# Side-chain replacements in a minibinder against Nmul_A1044

The target was the nucleotide-binding protein Nmul_A1044 from Nitrosospira multiformis.

Target sequence: MPSFDIVSEVDKQEVRNAIDQVNKEVGTRFDFKGSDARVEQADYTLTVFADDEFKLDQVFDILTTKLAKRNVDVRSLDKGQVEKISGNKVKQLVTVKTGVESELAKKIIRLIKDSKLKVQGSIQGETVRVSGAKRDTLQEAIQLVKKSVTDFPLQFQNFRD

Starting binder sequence: QNLNPRQRADAEDLFERALVGMRNLKGLPEGLPGERERVREFIRTDPVFRAWYERKMAEIRAQ

Backbone model:
């Protein structure tokens, strides 16, 4: 039976490469000279540091630019609260979310069910599998999901006949 | 547009954070006379700082 998977994947090495580019730019720009501005990475958790919130947001804007250039969709980013640290400096956690979490997966399945398309969806760990008799109907399901889920990146892959 | 009480409190907090940002950019000590008027003027006249401040205000208004 024809099928495909709905996933949300982020390449950790591309995130690393983007962070390296951010730190290189911040480390060489004159307007950051002498500042503690930088980004640190632990897996999919990023920590942005700056000397104040204005500079923090500038570093974040650089980060989103470098991530986008490396095909990391910035809709995967979840910003934490700004935390004060010593000397009125600030930090902020930024999580790179991956996978289709349970609530989004349920929303996708409900969306497909309500559409009356002759396809069925099932939760497979951090993915949603969509199957049906006709390839054209699977393509309609893809377009429906793309139109309805606009705030988080999805990839459609593992097509089978 | 009118702010509700929570939005007004958030806007006041944002203004205080803007003071910190301006002081850092200009190398100014905390508590100089007229600093509040100075940051208002900076927001009006510095395009980069204004864009940042207006973006933060737009987030507050969208709550």
């Amino acid at each position: 039976m024809p099928s495909f998977d709905i996933v949300s994947e982020v390449d950790k090495q591309e995130v690393r490469n983007a962070i390296d580019q951010v730190n290189k730019e911040v480390g060489t720009r004159f307007d950051f000279k002498g500042s503690d501005a930088r980004v640190e990475q632990a897996d999919y958790t990023l920590t942005v540091f700056a000397d104040d919130e204005f500079k923090l947001d500038q570093v974040f804007d650089i980060l989103t630019t470098k991530l986008a250039k490396r095909n990391v969709d910035v809709r995967s980013l979840d910003k934490g609260q700004v935390e004060k640290i010593s000397g009125n400096k600030v930090k902020q956690l930024v999580t790179v979310k991956t996978g289709v979490e349970s609530e989004l997966a349920k929303k996708i399945i409900r969306l497909i069910k309500d559409s009356k398309l002759k396809v069925q969806g099932s939760i497979q760990g951090e993915t949603v599998r969509v199957s049906g008799a006709k390839r054209d109907t699977l393509q309609e399901a893809i377009q429906l999901v793309k139109k309805s889920v606009t705030d988080f990146p999805l990839q459609f892959q593992n097509f089978r006949d | 547009q009118n702010l509700n009480p929570r939005q007004r409190a958030d806007a006041e907090d944002l203004f205080e954070r803007a003071l910190v940002g301006m002081r850092n950019l200009k190398g100014l000590p905390e508590g100089l006379p007229g600093e509040r008027e100075r940051v208002r003027e900076f927001i009006r006249t510095d395009p980069v700082f204004r864009a940042w401040y207006e973006r933060k205000m737009a987030e507050i208004r969208a709550q």

All structures and binding effects here were predicted rather than measured, and experiments might show otherwise.

## The surface around target F54 and D52

Mutant V48I+F49L was predicted to be strongly affinity-lowering relative to the starting design. Binder V48 and F49, neighbours on helix 3, had both rested against the ring of target F54, and the mutant could not be placed reliably on the target. Both replacements were hydrophobic, which suggested that shape or aromatic character also mattered here. The starting design was retained.

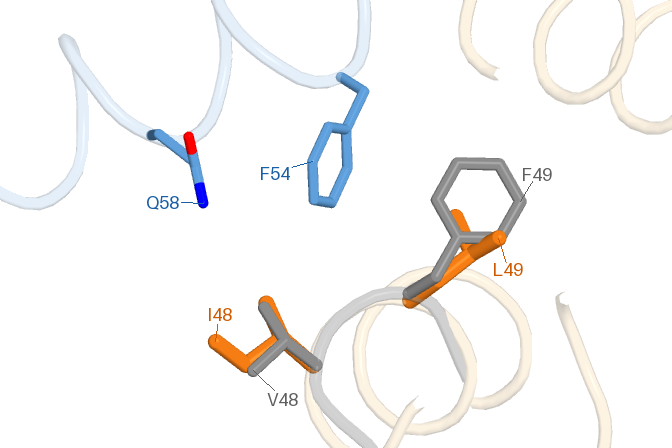
V48I+F49L overlaid on the earlier pose near target F54 and Q58, with old side chains in gray, new ones in orange and target residues in blue. Dashes in these pictures mark polar contacts in a single prediction; the text counts only contacts that most of the models share.

In a word, the prediction for G21A+M57L was better. On binder helix 1, G21 had only grazed target D52, whereas A21 sat against it. Position 57, on binder helix 3, made no lasting target contact as either residue. The methyl group of alanine may have filled a small gap and steadied the helix, although its effect was not separated from that of M57L. This mutant became the best design so far.

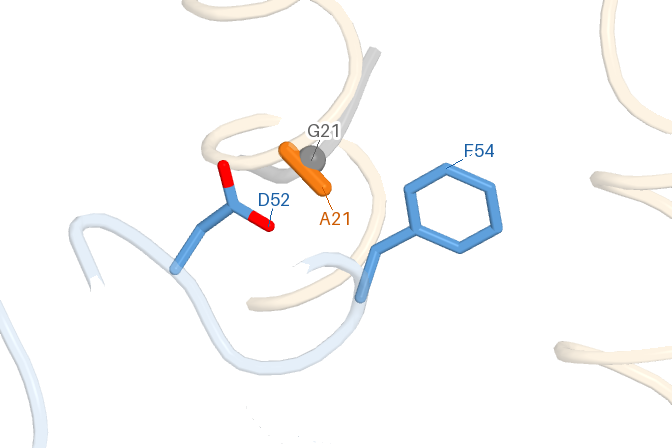
G21A beside target D52 and F54.

## The acidic patch and the adjoining ring

The sequence containing R55N+K56N was predicted to bind far more loosely than the best design so far. On binder helix 3, K56 had formed salt bridges with target E53 and D57, while R55 had only brushed target D57. Asparagine is short and neutral, so the replacements removed positive charge facing an acidic surface. That loss plausibly explained why no dependable binding arrangement emerged.

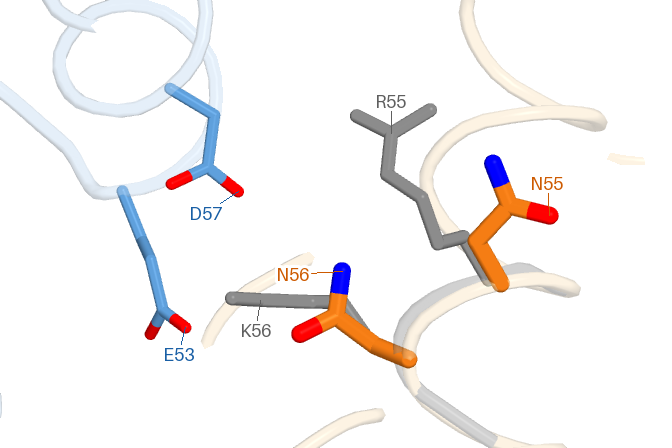
R55N+K56N superimposed on the earlier pose, with target E53 and D57.

The A21Y+K56Y mutant probably bound much worse, according to the prediction, and its position on the target was uncertain. Binder A21 had fitted against target D52, where a tyrosine ring may have been too bulky. Tyrosine at binder position 56 also lacked the charge that had paired lysine with target E53 and D57. Either replacement could have been responsible.

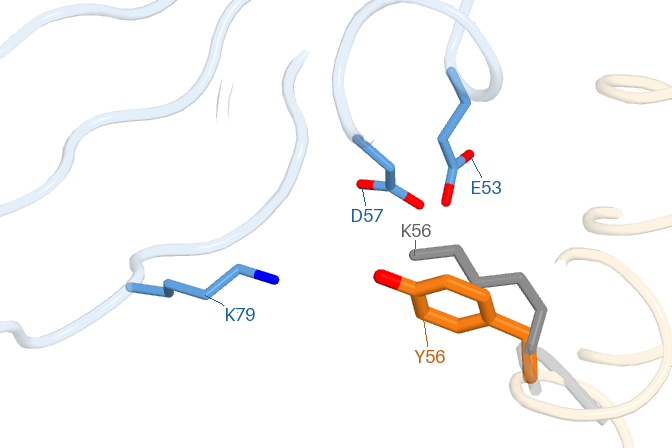
K56Y overlaid on the earlier pose, with target E53, D57 and K79.

Mutant R17N+K56D was classed as sharply lowering the computed affinity. Binder R17, on helix 1, had lain along target E53 and formed a salt bridge with it, and binder K56 had engaged the same glutamate as well as target D57. The mutant neutralized the first charge and reversed the second, probably trading attraction for repulsion. It yielded no trustworthy complex.

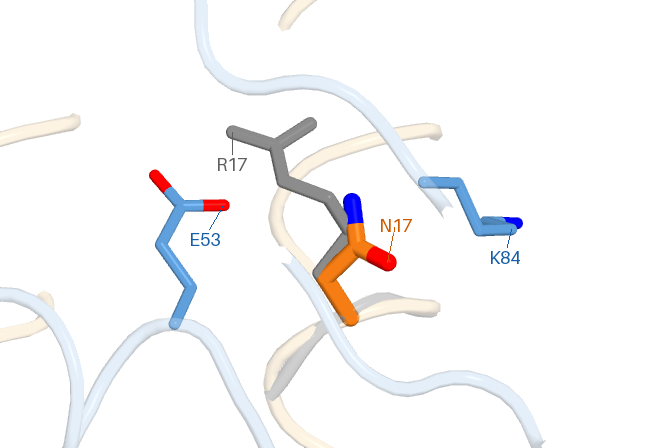
R17N placed on the earlier pose, with target E53 and K84.

Put briefly, the forecast for L25V+F49D was far worse. Binder L25 and F49 had met target F54 from helices 1 and 3, respectively, and the mutant had no well-defined docking position. Valine has less reach than leucine, and aspartate is costly to bury against an aromatic ring, so the pair likely disrupted the nonpolar surroundings of target F54.

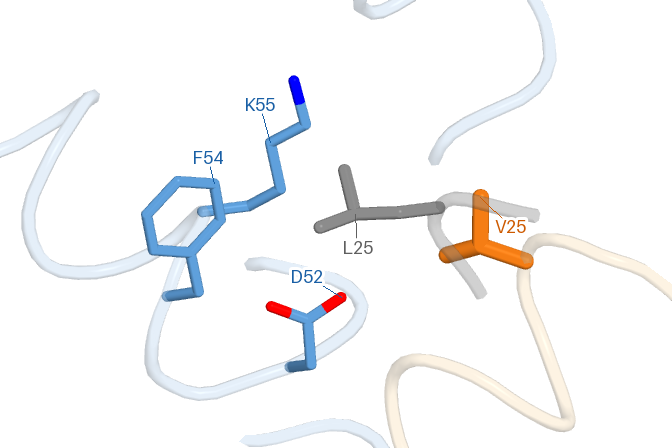
L25V overlaid on the earlier pose, with target D52, F54 and K55.

The sequence containing V20H+W52R was expected to hold the target much more loosely. Binder W52, on helix 3, had spread across target E53, F54 and D57 and hydrogen-bonded to the last, while binder V20, on helix 1, had lightly touched target D52 and N88. No reliable arrangement was found for the mutant. Arginine offered a complementary charge but may have been a poor substitute for the broad indole ring, and a cost from the histidine could not be excluded.

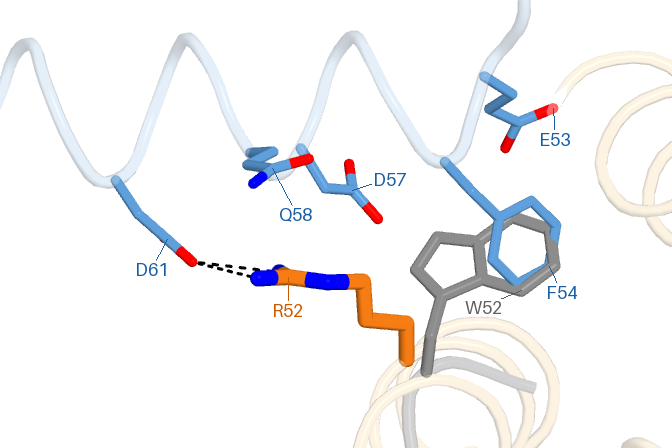
W52R with target E53, F54, D57, Q58 and D61.

The R17E+K56R mutant was modelled as probably binding far worse. Binder R17 had paired with target E53, and binder K56 with target E53 and D57, but the mutant docked differently. Its E17 lay against target E25 and R29, close to the like charge of the former. Its R56 rested on target T28 and hydrogen-bonded to that residue, including its backbone. Repulsion between the new glutamate and target E53 may have disfavored the original site. The G21A+M57L design remained the best so far.

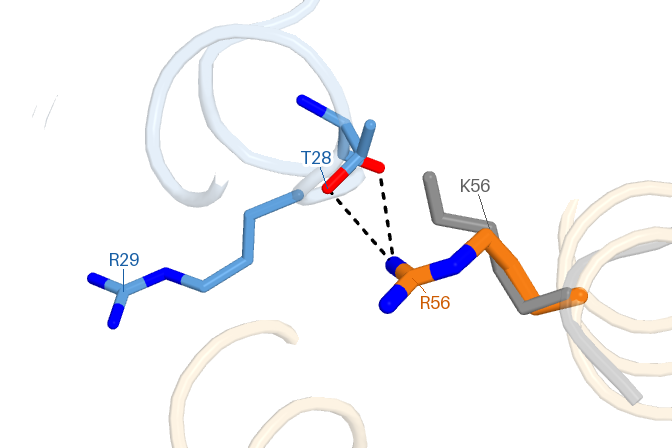
K56R near target T28 and R29, with the old binder superimposed on the new pose.

## The helix 3 face and the surrounding scaffold

Mutant D10S+M22F was annotated as affinity-enhancing in the prediction. Both positions lay on binder helix 1, and neither had a persistent target contact before or after replacement, so the contacts did not explain the gain. An effect on the binder's own fold was possible. Both replacements were carried forward in the new best design so far.

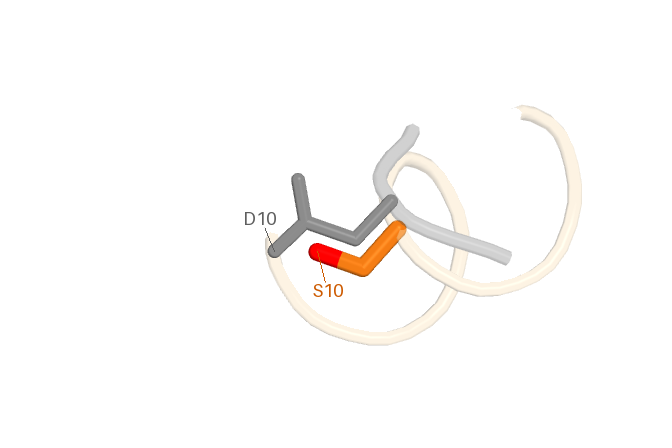
D10S, with no target residue near enough to be drawn.

The predicted effect of V48T+K56R was, in a word, worse. Binder T48 still met target F54, but brought a polar hydroxyl to a nonpolar contact. Binder R56 kept the salt bridge to target D57 and lost the one to target E53. Nearby, binder R55 gained a salt bridge to target D57, while binder W52 lost its hydrogen bond to that residue. Conserving approximate size at one position and charge at the other was apparently not enough to preserve this network, and the mutant was set aside.

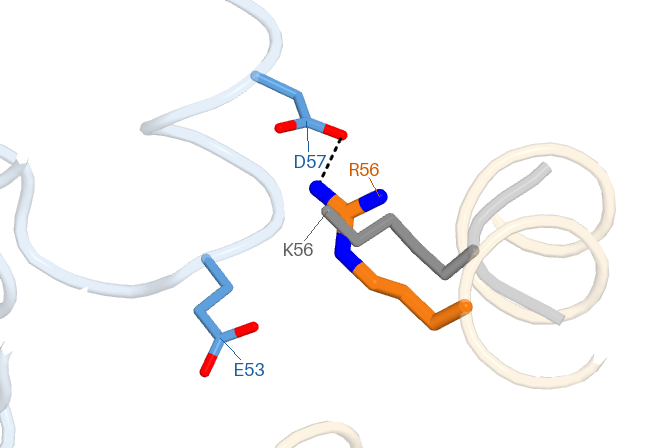
K56R with target E53 and D57.

The sequence containing R36E+R55K bound with about unchanged tightness in the calculation. Position 36, on binder helix 2, had no stable target contact with either charge. Binder R55 had only skimmed target D57 and D61, and K55 made no steady contact, so little appeared to have been given up. Neither replacement was kept.

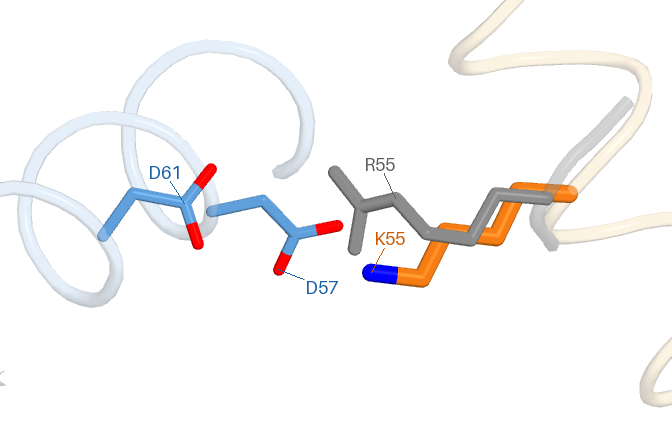
R55K with target D57 and D61.

The Q1P+Y53F mutant was predicted to bind about equally well. Binder position 1 lay in the N-terminal loop and binder position 53 on helix 3, and neither engaged the target consistently in either form. Although binder Y53 directly followed W52, its hydroxyl seemed dispensable in this pairing. The best design so far was unchanged.

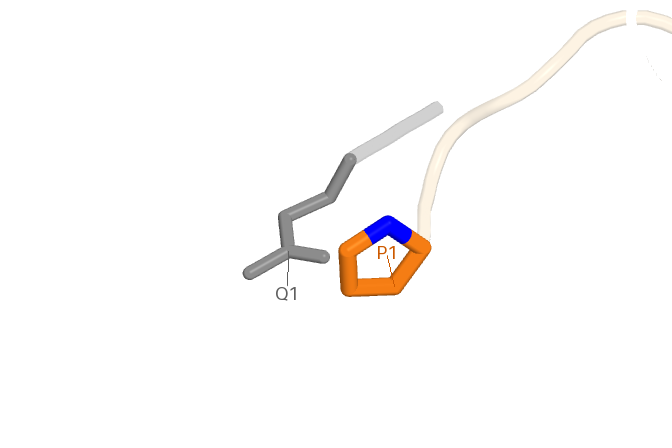
Q1P, with the old binder overlaid on the new pose and no target residue within drawing range.

Mutant R38K+D46E was classed as preserving the predicted affinity, approximately. The replacements, on binder helix 2 and in a loop, respectively, each kept the original charge at a position without sustained target contact. A neutral result was consistent with such mild changes outside the interface, and they were not adopted.

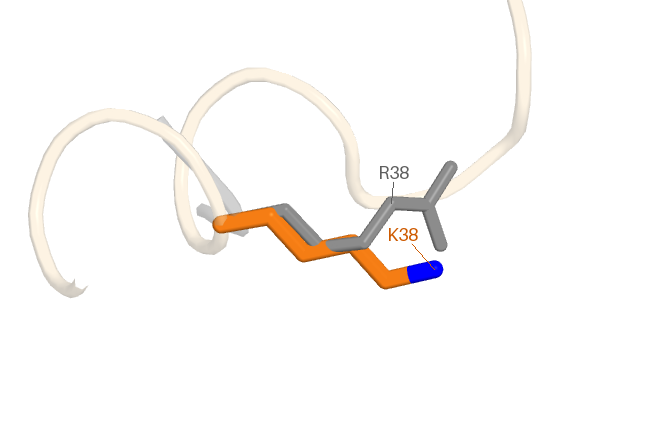
R38K, with no target residue close enough to show.

Summed up in a word, the computed outcome for N2P+V39A was better. Neither binder position 2, in the N-terminal loop, nor position 39, on helix 2, touched the target steadily before or after, leaving the gain unexplained by contacts. Proline restricts backbone motion and alanine suits a helix better than valine does, so a more settled fold was one possibility. This mutant became the best design so far.

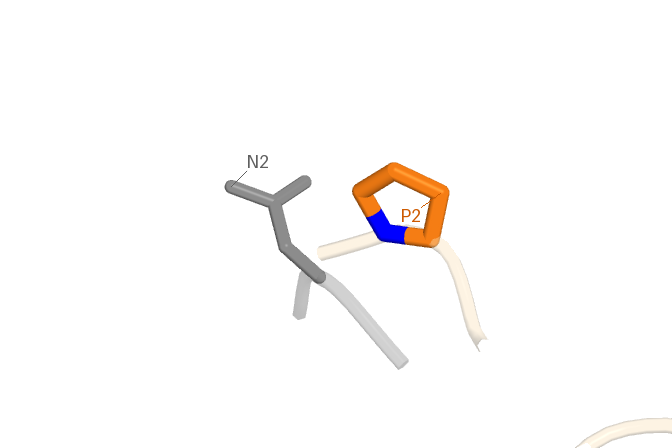
N2P, with no target residue in range to be drawn.

## Helices 1 and 3 opposite target E53 and F54

The sequence containing R17F+K56E was computed to bind far more loosely. Binder R17 and K56 had both leaned on target E53 and formed salt bridges with it, and the lysine had also paired with target D57. Phenylalanine offered bulk without charge, and glutamate would be expected to repel the target's carboxylates. The mutant could not be positioned with confidence.

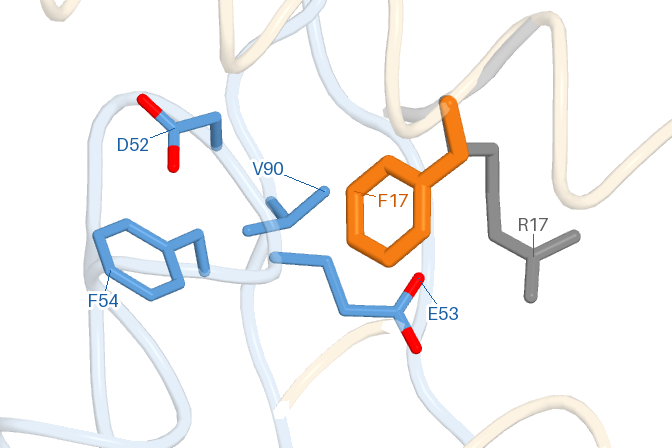
R17F superimposed on the earlier pose, with target D52, E53, F54 and V90.

The L25I+R55Q mutant probably bound about equally, by the prediction. Binder I25 maintained the contact that leucine had made with target F54, suggesting that this position accepted another hydrophobic side chain of the same size. Binder Q55 gave up only a glancing contact with target D57, and the positive charge there appeared unnecessary. The replacements were not carried forward.

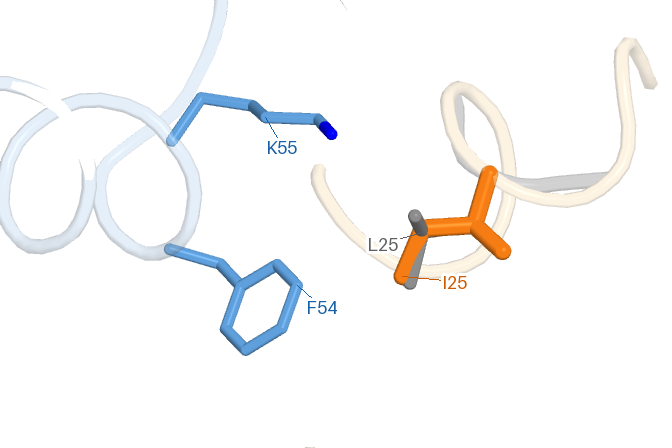
L25I beside target F54 and K55.

Mutant R17E+W52M was annotated as strongly affinity-lowering in the modelling. Glutamate reversed the charge of binder R17, which had paired with target E53. Methionine lacked both the flat ring with which binder W52 had covered target E53, F54 and D57 and a side-chain donor for the hydrogen bond to that aspartate. No credible complex resulted, and either loss may have contributed.

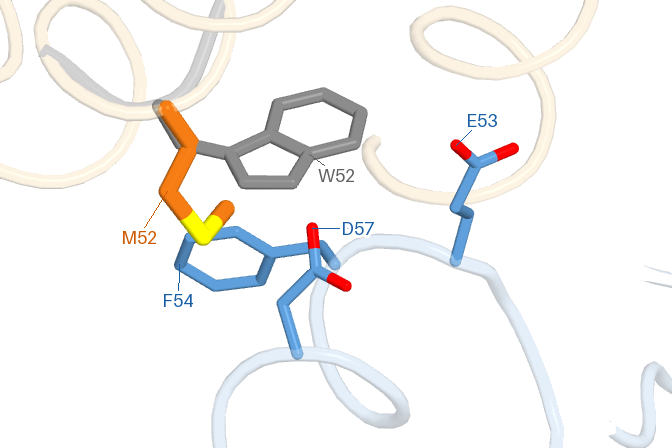
W52M placed on the earlier pose, with target E53, F54 and D57.

In one word, the expected binding of R17K+F49M was worse. Binder K17 kept both the close contact and the salt bridge with target E53, and binder M49 still lay against target F54. Elsewhere, binder A21 gained contact with target F54, while binder K56 no longer nestled against target E53. These modest shifts only partly explained the decline. The guanidinium group, the aromatic ring or both may have fitted better than their substitutes, and the mutant was not kept.

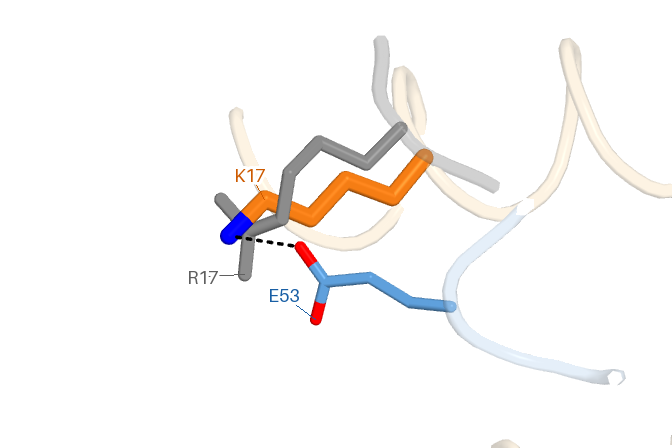
R17K with target E53.

The sequence containing R17I+A21D was predicted to bind much more loosely. Isoleucine could not reproduce the salt bridge from binder R17 to target E53, and aspartate put a negative charge where binder A21 had touched target D52. Lost attraction and added repulsion together offered a likely reason why the mutant had no reliable placement.

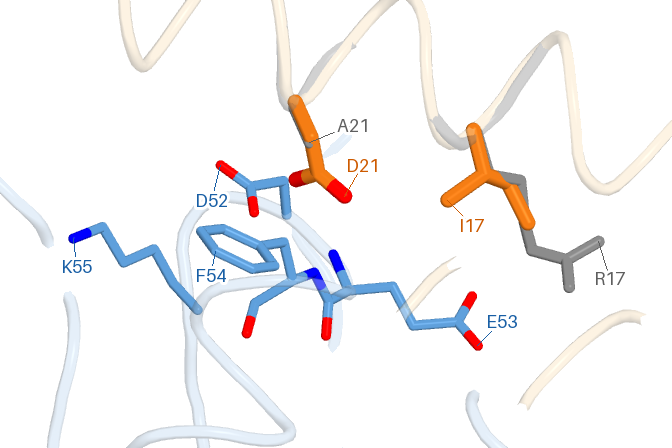
R17I+A21D overlaid on the earlier pose, with target D52, E53, F54 and K55.

## The interface as a whole

The best design overall carried N2P+D10S+G21A+M22F+V39A+M57L. It was predicted to bind far better than the starting design, and its interface was modelled with confidence. Of the new binder residues, only A21 contacted the target steadily.

Final binder sequence: QPLNPRQRASAEDLFERALVAFRNLKGLPEGLPGERERAREFIRTDPVFRAWYERKLAEIRAQ

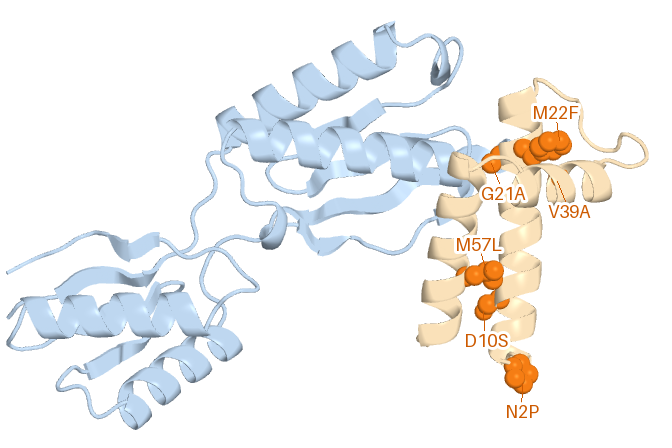
The whole final complex, with the target in pale blue, the binder in pale orange and side chains that differ from the start as orange spheres.

The predictions favored a binder that surrounded target F54 with nonpolar side chains and met the neighbouring acids with positive charge. Because replacements came in pairs, the preferences at individual positions remained inferences. Binder L25, V48, F49 and W52 formed the hydrophobic cluster, with the tryptophan also hydrogen-bonding to target D57. Isoleucine was tolerated at binder position 25, but every mutant that altered position 48, 49 or 52 fared worse. Binder R17 supplied a salt bridge to target E53, and binder K56 spanned target E53 and D57. Even mutants that exchanged arginine and lysine at these positions fell behind.

Along binder helix 1, the predictions favored a small alanine at position 21 against target D52. Binder V20 rested on target N88, and binder N24, which was never replaced, hydrogen-bonded to target D52 and the backbone of target D51. Binder position 55 and positions outside the interface left more room for change, and some replacements outside it accompanied predicted gains. The changes to avoid, by these predictions, were neutral or acidic residues at binder positions 17 and 56, bulk or negative charge at position 21, and polar or reshaped side chains at positions 48, 49 and 52 around target F54.